Nanobody Side Chains Against a Pseudomonas Immunity Protein 40 Domain

This site asks a binder to cover greasy side chains on a helix while also satisfying nearby polar groups, acidic side chains and a stretch of loop. It belongs to an Immunity protein 40 domain-containing protein from Pseudomonas, and the binder is a 120-residue nanobody. All structures here are modelled, and every effect on binding comes from a computed score rather than a measurement.

Target sequence: MTLADLQRLSVSQSELVLPYPHAITALQLLEATGAILMGWEGWLLYPDGRLGHSDMHQGTTDTSALSSSEAYSWAKASMTLSQNEHELQNETTDIKLLFCIVVNA

Starting nanobody: QLQLVESGGGLVQPGGSLRLSCAASGFTFGDGSMAWVRQPHGKGLEYIATIDGKSYKTDYSDSVKGRFTISRDNAKNTLYLQMNSLKPEDTAMYYCARLYRDGGNFQPYKGQGTQVTVSS

In silico complex, binder last:
């Protein structure tokens, strides 16, 4: 699976906005390109197709003190934990958590 | 005040097993989501595993899935990593970490690490 494939799966044409576990695959591929990770922002996909931002789920950190590999590792961990939390809180809803990956350059 | 102290590293032959421990203090351990990460010498930090603080659901990177097991003992405030079928590419400094939510963000805190060397 390539970044082009993942961009086709994204709900955004200009950003990588992906469900778990595709968001994890995207982090792995982006790290291999040398992209500078700034973090990720949670989006909500409602059953009617509306998109919103999640106030409860973000993985943005101050990357000025982190190596690139450290930033990517924490993003993988925080995405996984946020997905688990979302599933627990939304067991009976069709609201999906998506991860908007934020890179610099 | 917050402390994570890893132990149990050492030299082991390929195919061998090792159990890492992480003694935690300075926070409510049972509420804390925890992780293991590793760094091979001269390479980047690699995510290995998480255990959720509430559901205790576990997750593993593809590189270790089926060989490594993350677990915790809340009575001892200790996180574990059971490593089986060790390979030379598992050689790294291993760190335990706490991740907690502060506002909307997860905040990582990493220990000092324990060295694992897999060599014949």
């Amino acid at each position: 699976m390539t970044l082009a494939d993942l961009q086709r799966l994204s709900v955004s044409q200009s950003e990588l906005v992906l469900p778990y576990p595709h968001a994890i695959t995207a982090l792995q591929l982006l790290e291999a390109t040398g992209a500078i990770l700034m973090g990720w922002e949670g989006w909500l996909l409602y059953p009617d197709g509306r998109l919103g931002h999640s106030d409860m789920h973000q993985g943005t950190t101050d990357t000025s003190a982190l190596s690139s590999s450290e930033a990517y590792s924490w993003a993988k961990a925080s995405m996984t934990l946020s997905q688990n939390e979302h599933e627990l809180q939304n067991e009976t809803t069709d609201i999906k958590l998506l991860f908007c990956i934020v890179v610099n350059a | 005040q917050l402390q994570l102290v890893e132990s149990g590293g050492g030299l082991v032959q390929p195919g061998g097993s090792l159990r890492l421990s992480c003694a935690a203090s300075g926070f409510t351990f049972g509420d804390g989501s925890m992780a293991w990460v590793r760094q091979p010498h001269g390479k980047g930090l690699e995510y290995i595993a998480t255990i959720d603080g509430k559901s205790y659901k576990t997750d593993y990177s593809d590189s270790v899935k089926g060989r490594f097991t993350i677990s915790r003992d809340n009575a001892k405030n200790t996180l574990y990593l059971q490593m089986n079928s060790l390979k030379p590419e598992d050689t790294a400094m291993y760190y335990c970490a706490r991740l907690y939510r502060d506002g909307g963000n997860f905040q990582p805190y990493k220990g000092q690490g324990t060295q694992v060397t897999v060599s014949s």

Numbering is sequential along each chain and follows no antibody scheme. Edits are always to the binder, and each mutant is made from and compared with the running best, initially the starting nanobody.

1. What does T50K + L99G do? Computed binding goes down sharply. Binder Thr50 originally rests on target Ala77, and binder Leu99 on target Trp74, Ala77 and Leu81. The mutant has no reliable pose, but adding charge while removing a greasy side chain plausibly spoils this nonpolar patch.

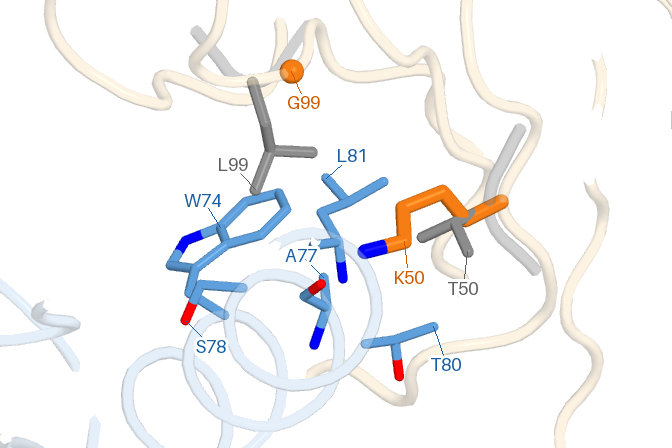
T50K + L99G is laid onto the earlier pose near target Trp74, Ala77 and Leu81, with old side chains gray, new ones orange and target residues blue. Here and below, any dashes link polar atoms that lie close in one sampled model; only those that persist from model to model count as bonds in the text.

2. How does D52G + D59Y fare? It is inferior by the score. Binder position 52 loses target Leu81, while binder Tyr59 hydrogen-bonds to target Glu87 instead of Tyr20. New contacts with target Asn84 apparently fail to compensate.

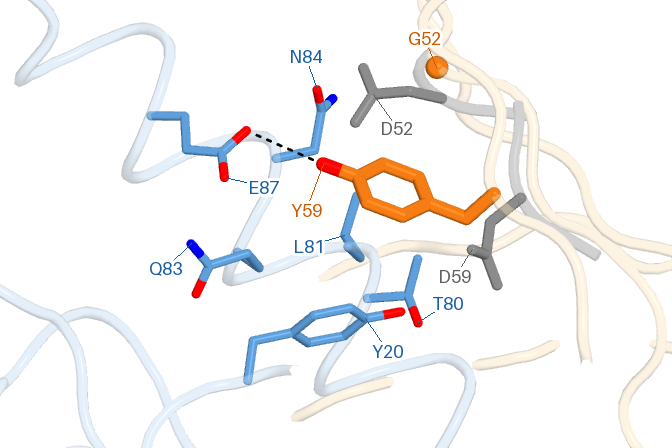
D52G + D59Y is shown with target Tyr20, Leu81, Asn84 and Glu87.

3. What follows from S33T + R101Y? The pair is predicted to be strongly deleterious. Binder Ser33 normally touches target Leu81. Binder Arg101 forms a salt bridge with target Glu85 and hydrogen bonds to target His57, Ser82 and the Met56 backbone. Disturbing that network may matter, though the mutant cannot be placed confidently.

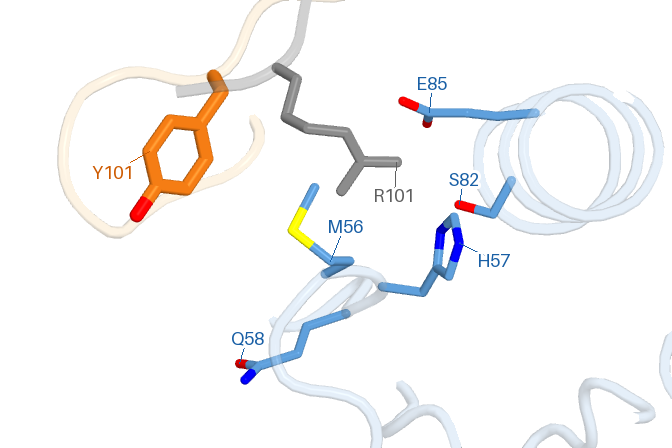
R101Y is overlaid on the earlier pose beside target Met56, His57, Ser82 and Glu85.

4. What about R101K + F106E? Computed binding goes far down. Binder Lys101 keeps the salt bridge to target Glu85 but lacks arginine's other hydrogen bonds. Binder Glu106 abandons target Ser78 and Leu81, probably because a carboxylate suits that surface less than a ring does.

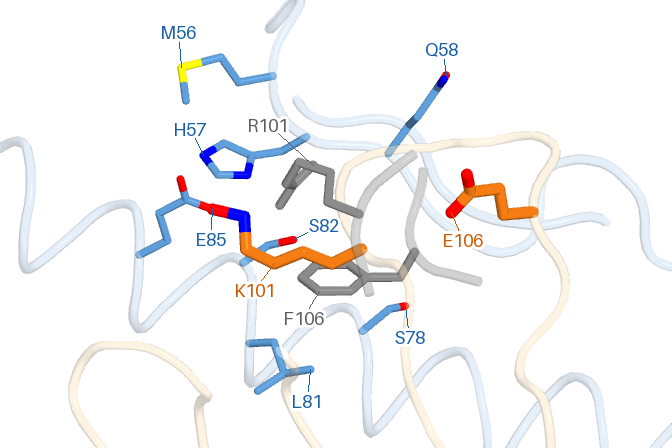
R101K + F106E appears with target Ser78, Leu81 and Glu85.

5. Where does D52Q + Y56G rank? By the score, it is inferior. Binder Gln52 only grazes target Leu81, which aspartate lies against. Binder position 56 has no lasting target contact before or after, so contacts cannot explain any part it plays.

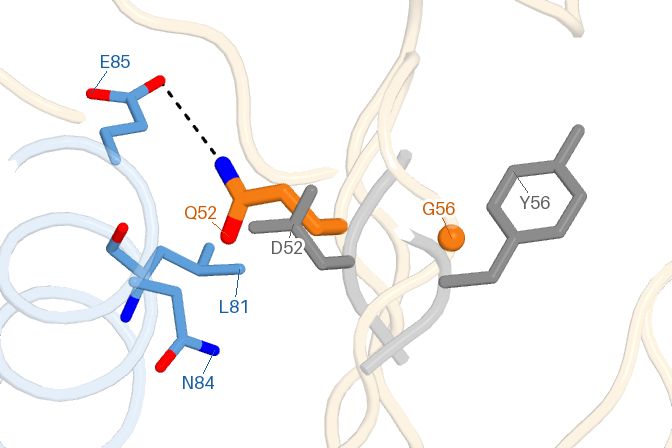
D52Q + Y56G is drawn with target Leu81, Asn84 and Glu85.

6. How does R101T + P108F compare? It is far inferior by the score, with no dependable pose. Threonine is probably too short to span binder Arg101's partners, and phenylalanine may crowd target Trp74 where binder Pro108 sits. Either edit could be responsible.

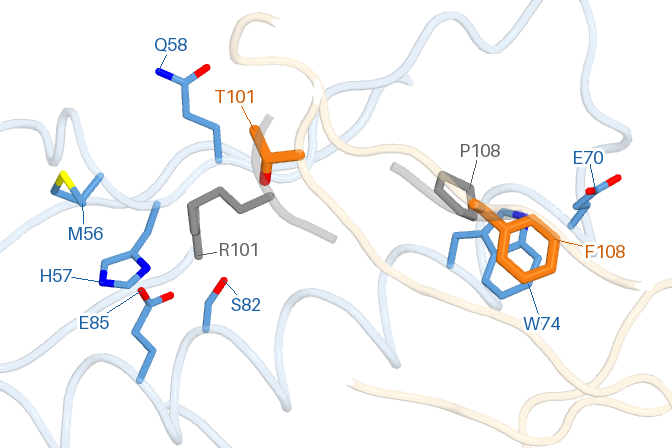
R101T + P108F is laid onto the earlier pose near target His57, Trp74 and Glu85.

7. What happens with S33I + R101H? Computed binding goes down steeply, and the pose is uncertain. Isoleucine adds bulk where binder Ser33 meets target Leu81. Histidine, shorter than arginine and mostly uncharged, is unlikely to preserve the salt bridge to target Glu85.

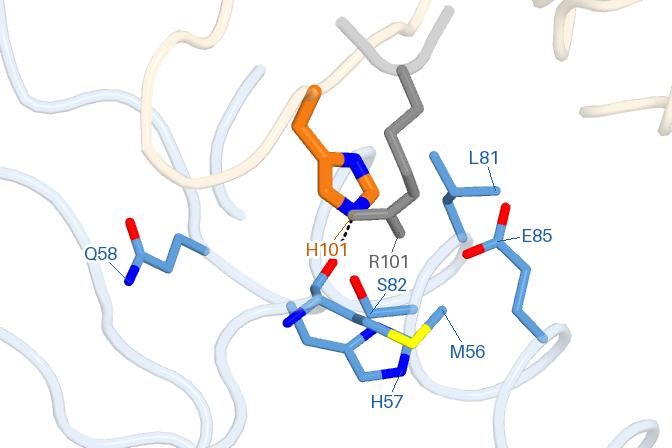
R101H is shown with target Met56, His57, Ser82 and Glu85.

8. And D52K + P108V? This mutant is predicted to be highly deleterious. It reverses a binder charge beside target Leu81 and replaces the proline against target Trp74. Without a trustworthy pose, the cause stays open.

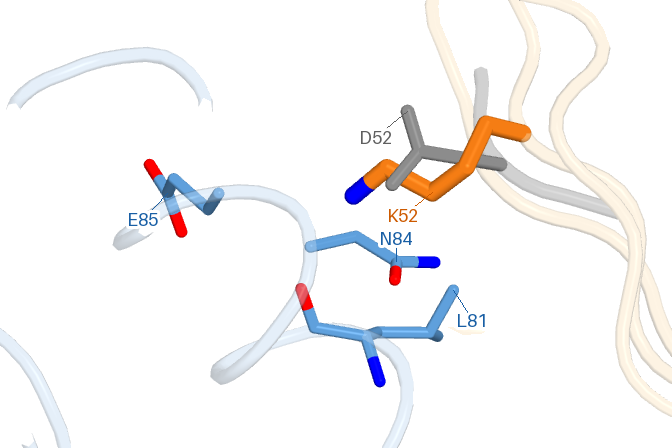
D52K is superimposed on the earlier pose near target Leu81, Asn84 and Glu85.

9. What comes of D59P + L99D? Computed binding goes down a long way, and no convincing pose emerges. Proline cannot reproduce binder Asp59's side-chain hydrogen bond to target Tyr20. Binder Asp99 would bring charge against target Trp74, Ala77 and Leu81, where shedding water is presumably costly.

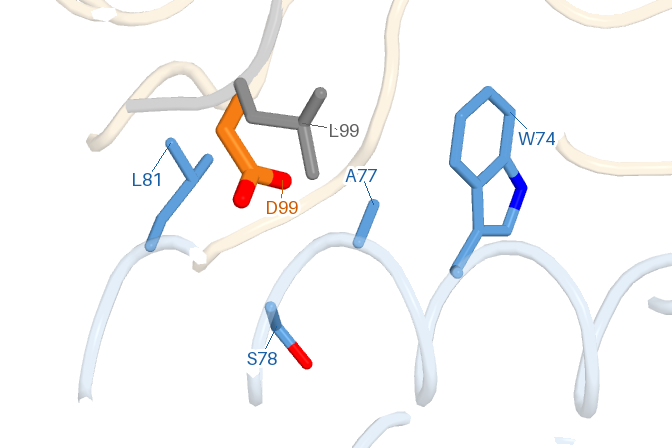
L99D is placed on the earlier pose among target Trp74, Ala77 and Leu81.

10. How does S33D + D59Y perform? It is predicted to be deleterious. Binder Asp33 still touches target Leu81, but binder Tyr59 hydrogen-bonds to target Asn84 in place of Tyr20. Mutant 2 loses the same bond, suggesting that it is useful.

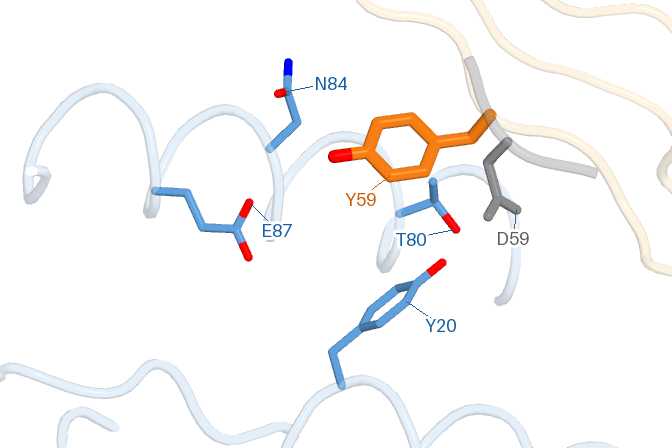
D59Y appears beside target Tyr20, Thr80 and Asn84.

11. What does N105R + P108V do? Computed binding goes up, and this becomes the running best. Binder Val108 retains contact with target Trp74, while binder Arg105 only brushes the target loop. Binder Phe106 gains a backbone hydrogen bond with target Gln58, which may explain the gain. Valine's acceptability here casts suspicion on D52K in mutant 8.

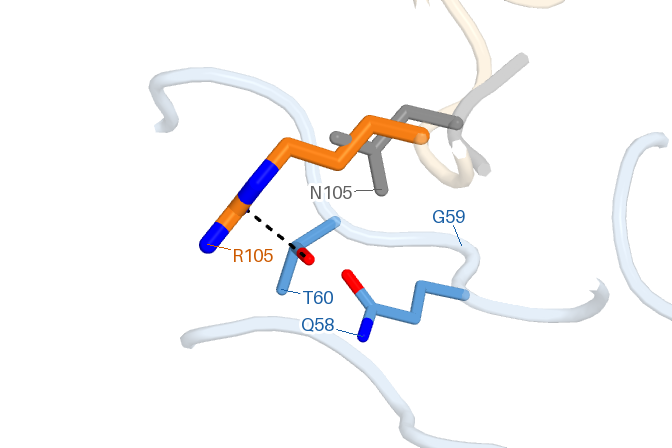
N105R is shown with target Gln58, Gly59 and Thr60.

12. What about G30S + V108G? The mutant is inferior by the score. Binder position 30 makes no steady target contact either way, whereas binder Gly108 scarcely reaches target Trp74. Lost cover over that ring is the likelier cause.

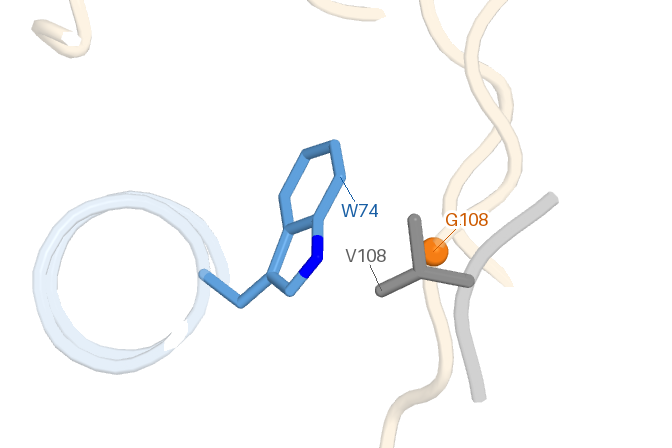
V108G is drawn beside target Trp74.

13. Where does D52E + G104D land? It is far inferior by the score. Binder Glu52 adds a hydrogen bond to target Asn84, but binder positions 104 and 106 lose their backbone bonds with target Gln58, and binder Arg101 its bonds to target His57 and Ser82. Glycine may permit a loop shape that aspartate resists.

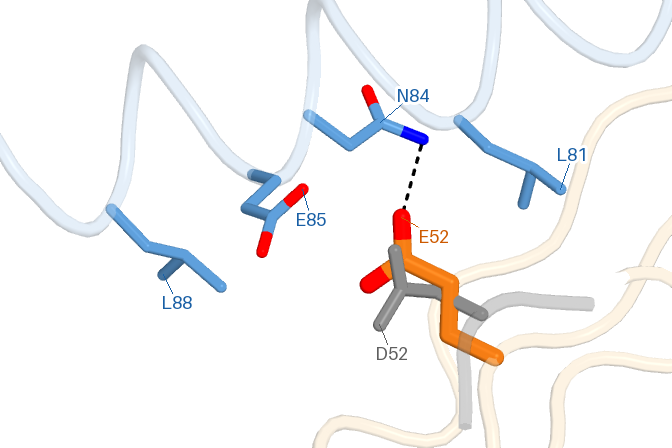
D52E appears with target Leu81, Asn84 and Glu85.

14. What follows from S33N + F106T? The pair is predicted to be beneficial, and both edits join the running best. Binder Asn33 stays against target Leu81. Binder Thr106 gives up that leucine but pairs its backbone with target Gln58 and Gly59, and its hydroxyl bonds to the target Gln58 backbone. Closer pairing with the loop may outweigh the lost packing.

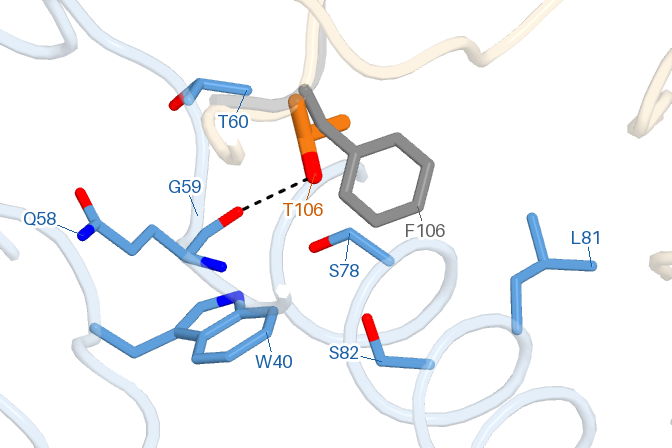
F106T is shown among target Gln58, Gly59, Ser78 and Leu81.

15. How does K54L + T106L fare? Computed binding goes down markedly. Binder position 54 hardly meets target Leu88 in either form. Binder Leu106 reaches target Trp74 but loses threonine's hydrogen bonds, and binder Gly104 loses its bond to target Gln58. Greasy contact alone seems a poor substitute.

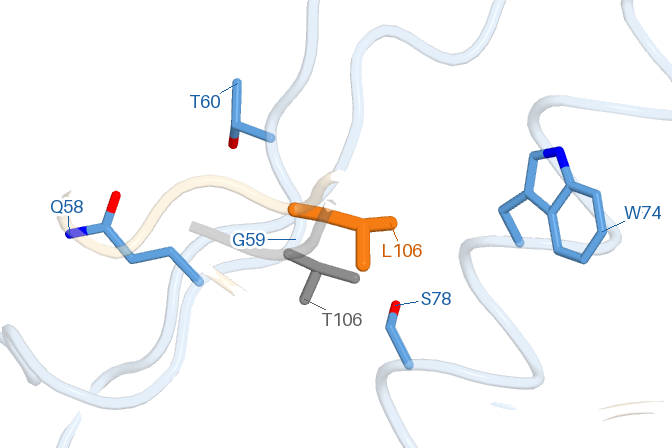
T106L is drawn with target Gln58, Gly59, Trp74 and Ser78.

16. What happens with R101Y + G104H? It is predicted to be deleterious. Binder Tyr101 lies against target Met56 and Gln58 without a salt bridge, and binder His104 loses the backbone bond to target Gln58. A new salt bridge from binder Arg105 to target Asp62 apparently falls short of compensating.

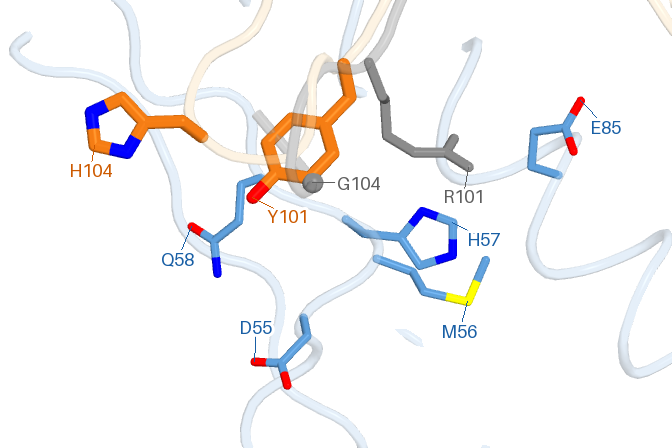
R101Y + G104H appears near target Met56, Gln58 and Glu85.

17. And L99I + R101Y? The combination is predicted to be roughly neutral, so the running best stands. Binder Ile99 keeps target Leu81 but loses target Ala77 and Ser78. Binder Tyr101 exchanges arginine's links for a hydrogen bond to target Ser82, and binder Gly103 gains one to target Gln58. These contacts do not clearly explain why tyrosine is tolerated here.

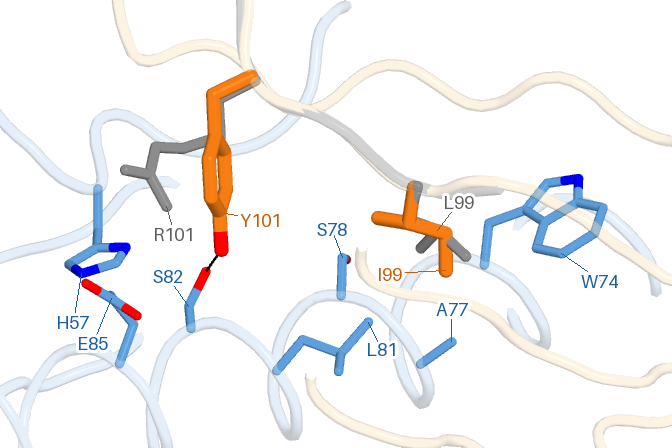
L99I + R101Y is shown with target Ala77, Leu81, Ser82 and Glu85.

18. How does D31T + T106W compare? It is superior by the score and becomes the running best. Binder Trp106 lies against target Trp40, Ser78 and Leu81, hydrogen-bonds to target Ser82 and keeps a backbone bond with target Gln58. Binder position 31 has no steady target contact, so tryptophan's broad ring and polar NH are the likelier cause, though neither edit is tested alone.

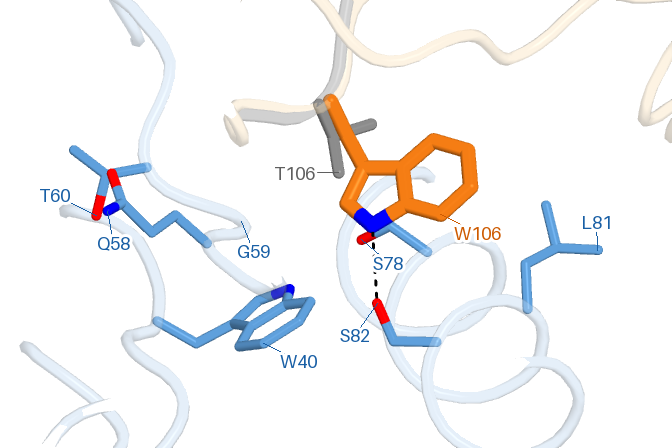
T106W is drawn among target Trp40, Gln58, Leu81 and Ser82.

19. What comes of D52I + R101Y? Computed binding goes down heavily. Binder Ile52 meets target Asn84 instead of Leu81. Binder Tyr101 hydrogen-bonds to target Met56, His57 and Ser82 but lacks the salt bridge. Bonds from binder Asp59 to target Tyr20 and binder Gly104 to target Gln58 also disappear, so the cost may be shared.

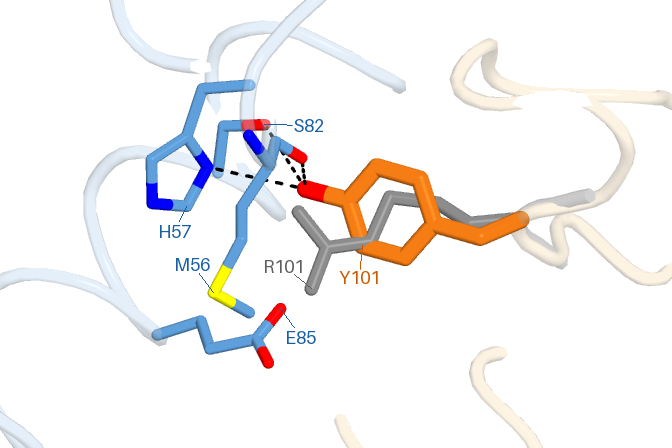
R101Y appears with target Met56, His57, Ser82 and Glu85.

The overall best is mutant 18, carrying D31T + S33N + N105R + F106W + P108V relative to the start. It is far superior to the start by the score, and its interface is predicted with confidence.

Final nanobody: QLQLVESGGGLVQPGGSLRLSCAASGFTFGTGNMAWVRQPHGKGLEYIATIDGKSYKTDYSDSVKGRFTISRDNAKNTLYLQMNSLKPEDTAMYYCARLYRDGGRWQVYKGQGTQVTVSS

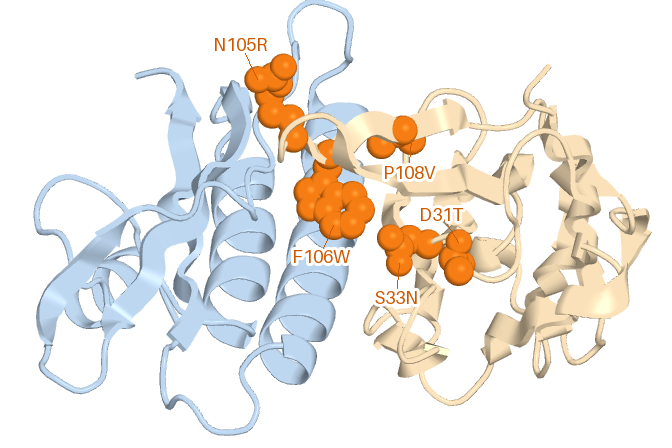
The final complex shows the target in pale blue and the binder in pale orange, with side chains that differ from the start as orange spheres.

The predictions favor a binder that covers the target helix while pairing with the neighboring loop. Binder Val37, Leu45, Tyr47, Thr50, Ala97, Leu99 and Val108 supply uncharged cover for target Trp74, Ala77 and Leu81. At the loop, the preferred binder residues are Gly104 and a residue at 106 that preserves backbone pairing with target Gln58 and adds a side-chain hydrogen bond: threonine or, in the best design, tryptophan.

Around the rim, the predictions favor keeping binder Asp52 beside target Leu81, binder Asp59 bonded to target Tyr20, and binder Arg101 linking the target loop to target Glu85, although tyrosine at 101 is tolerated alongside L99I. Because the edits come in pairs, these individual preferences are inferences. With that caution, the binder changes to avoid are charge at 50, 99 or 106, glycine at 99 or 108, a larger residue at 104, and greasy contact gained at the expense of the loop's backbone hydrogen bonds.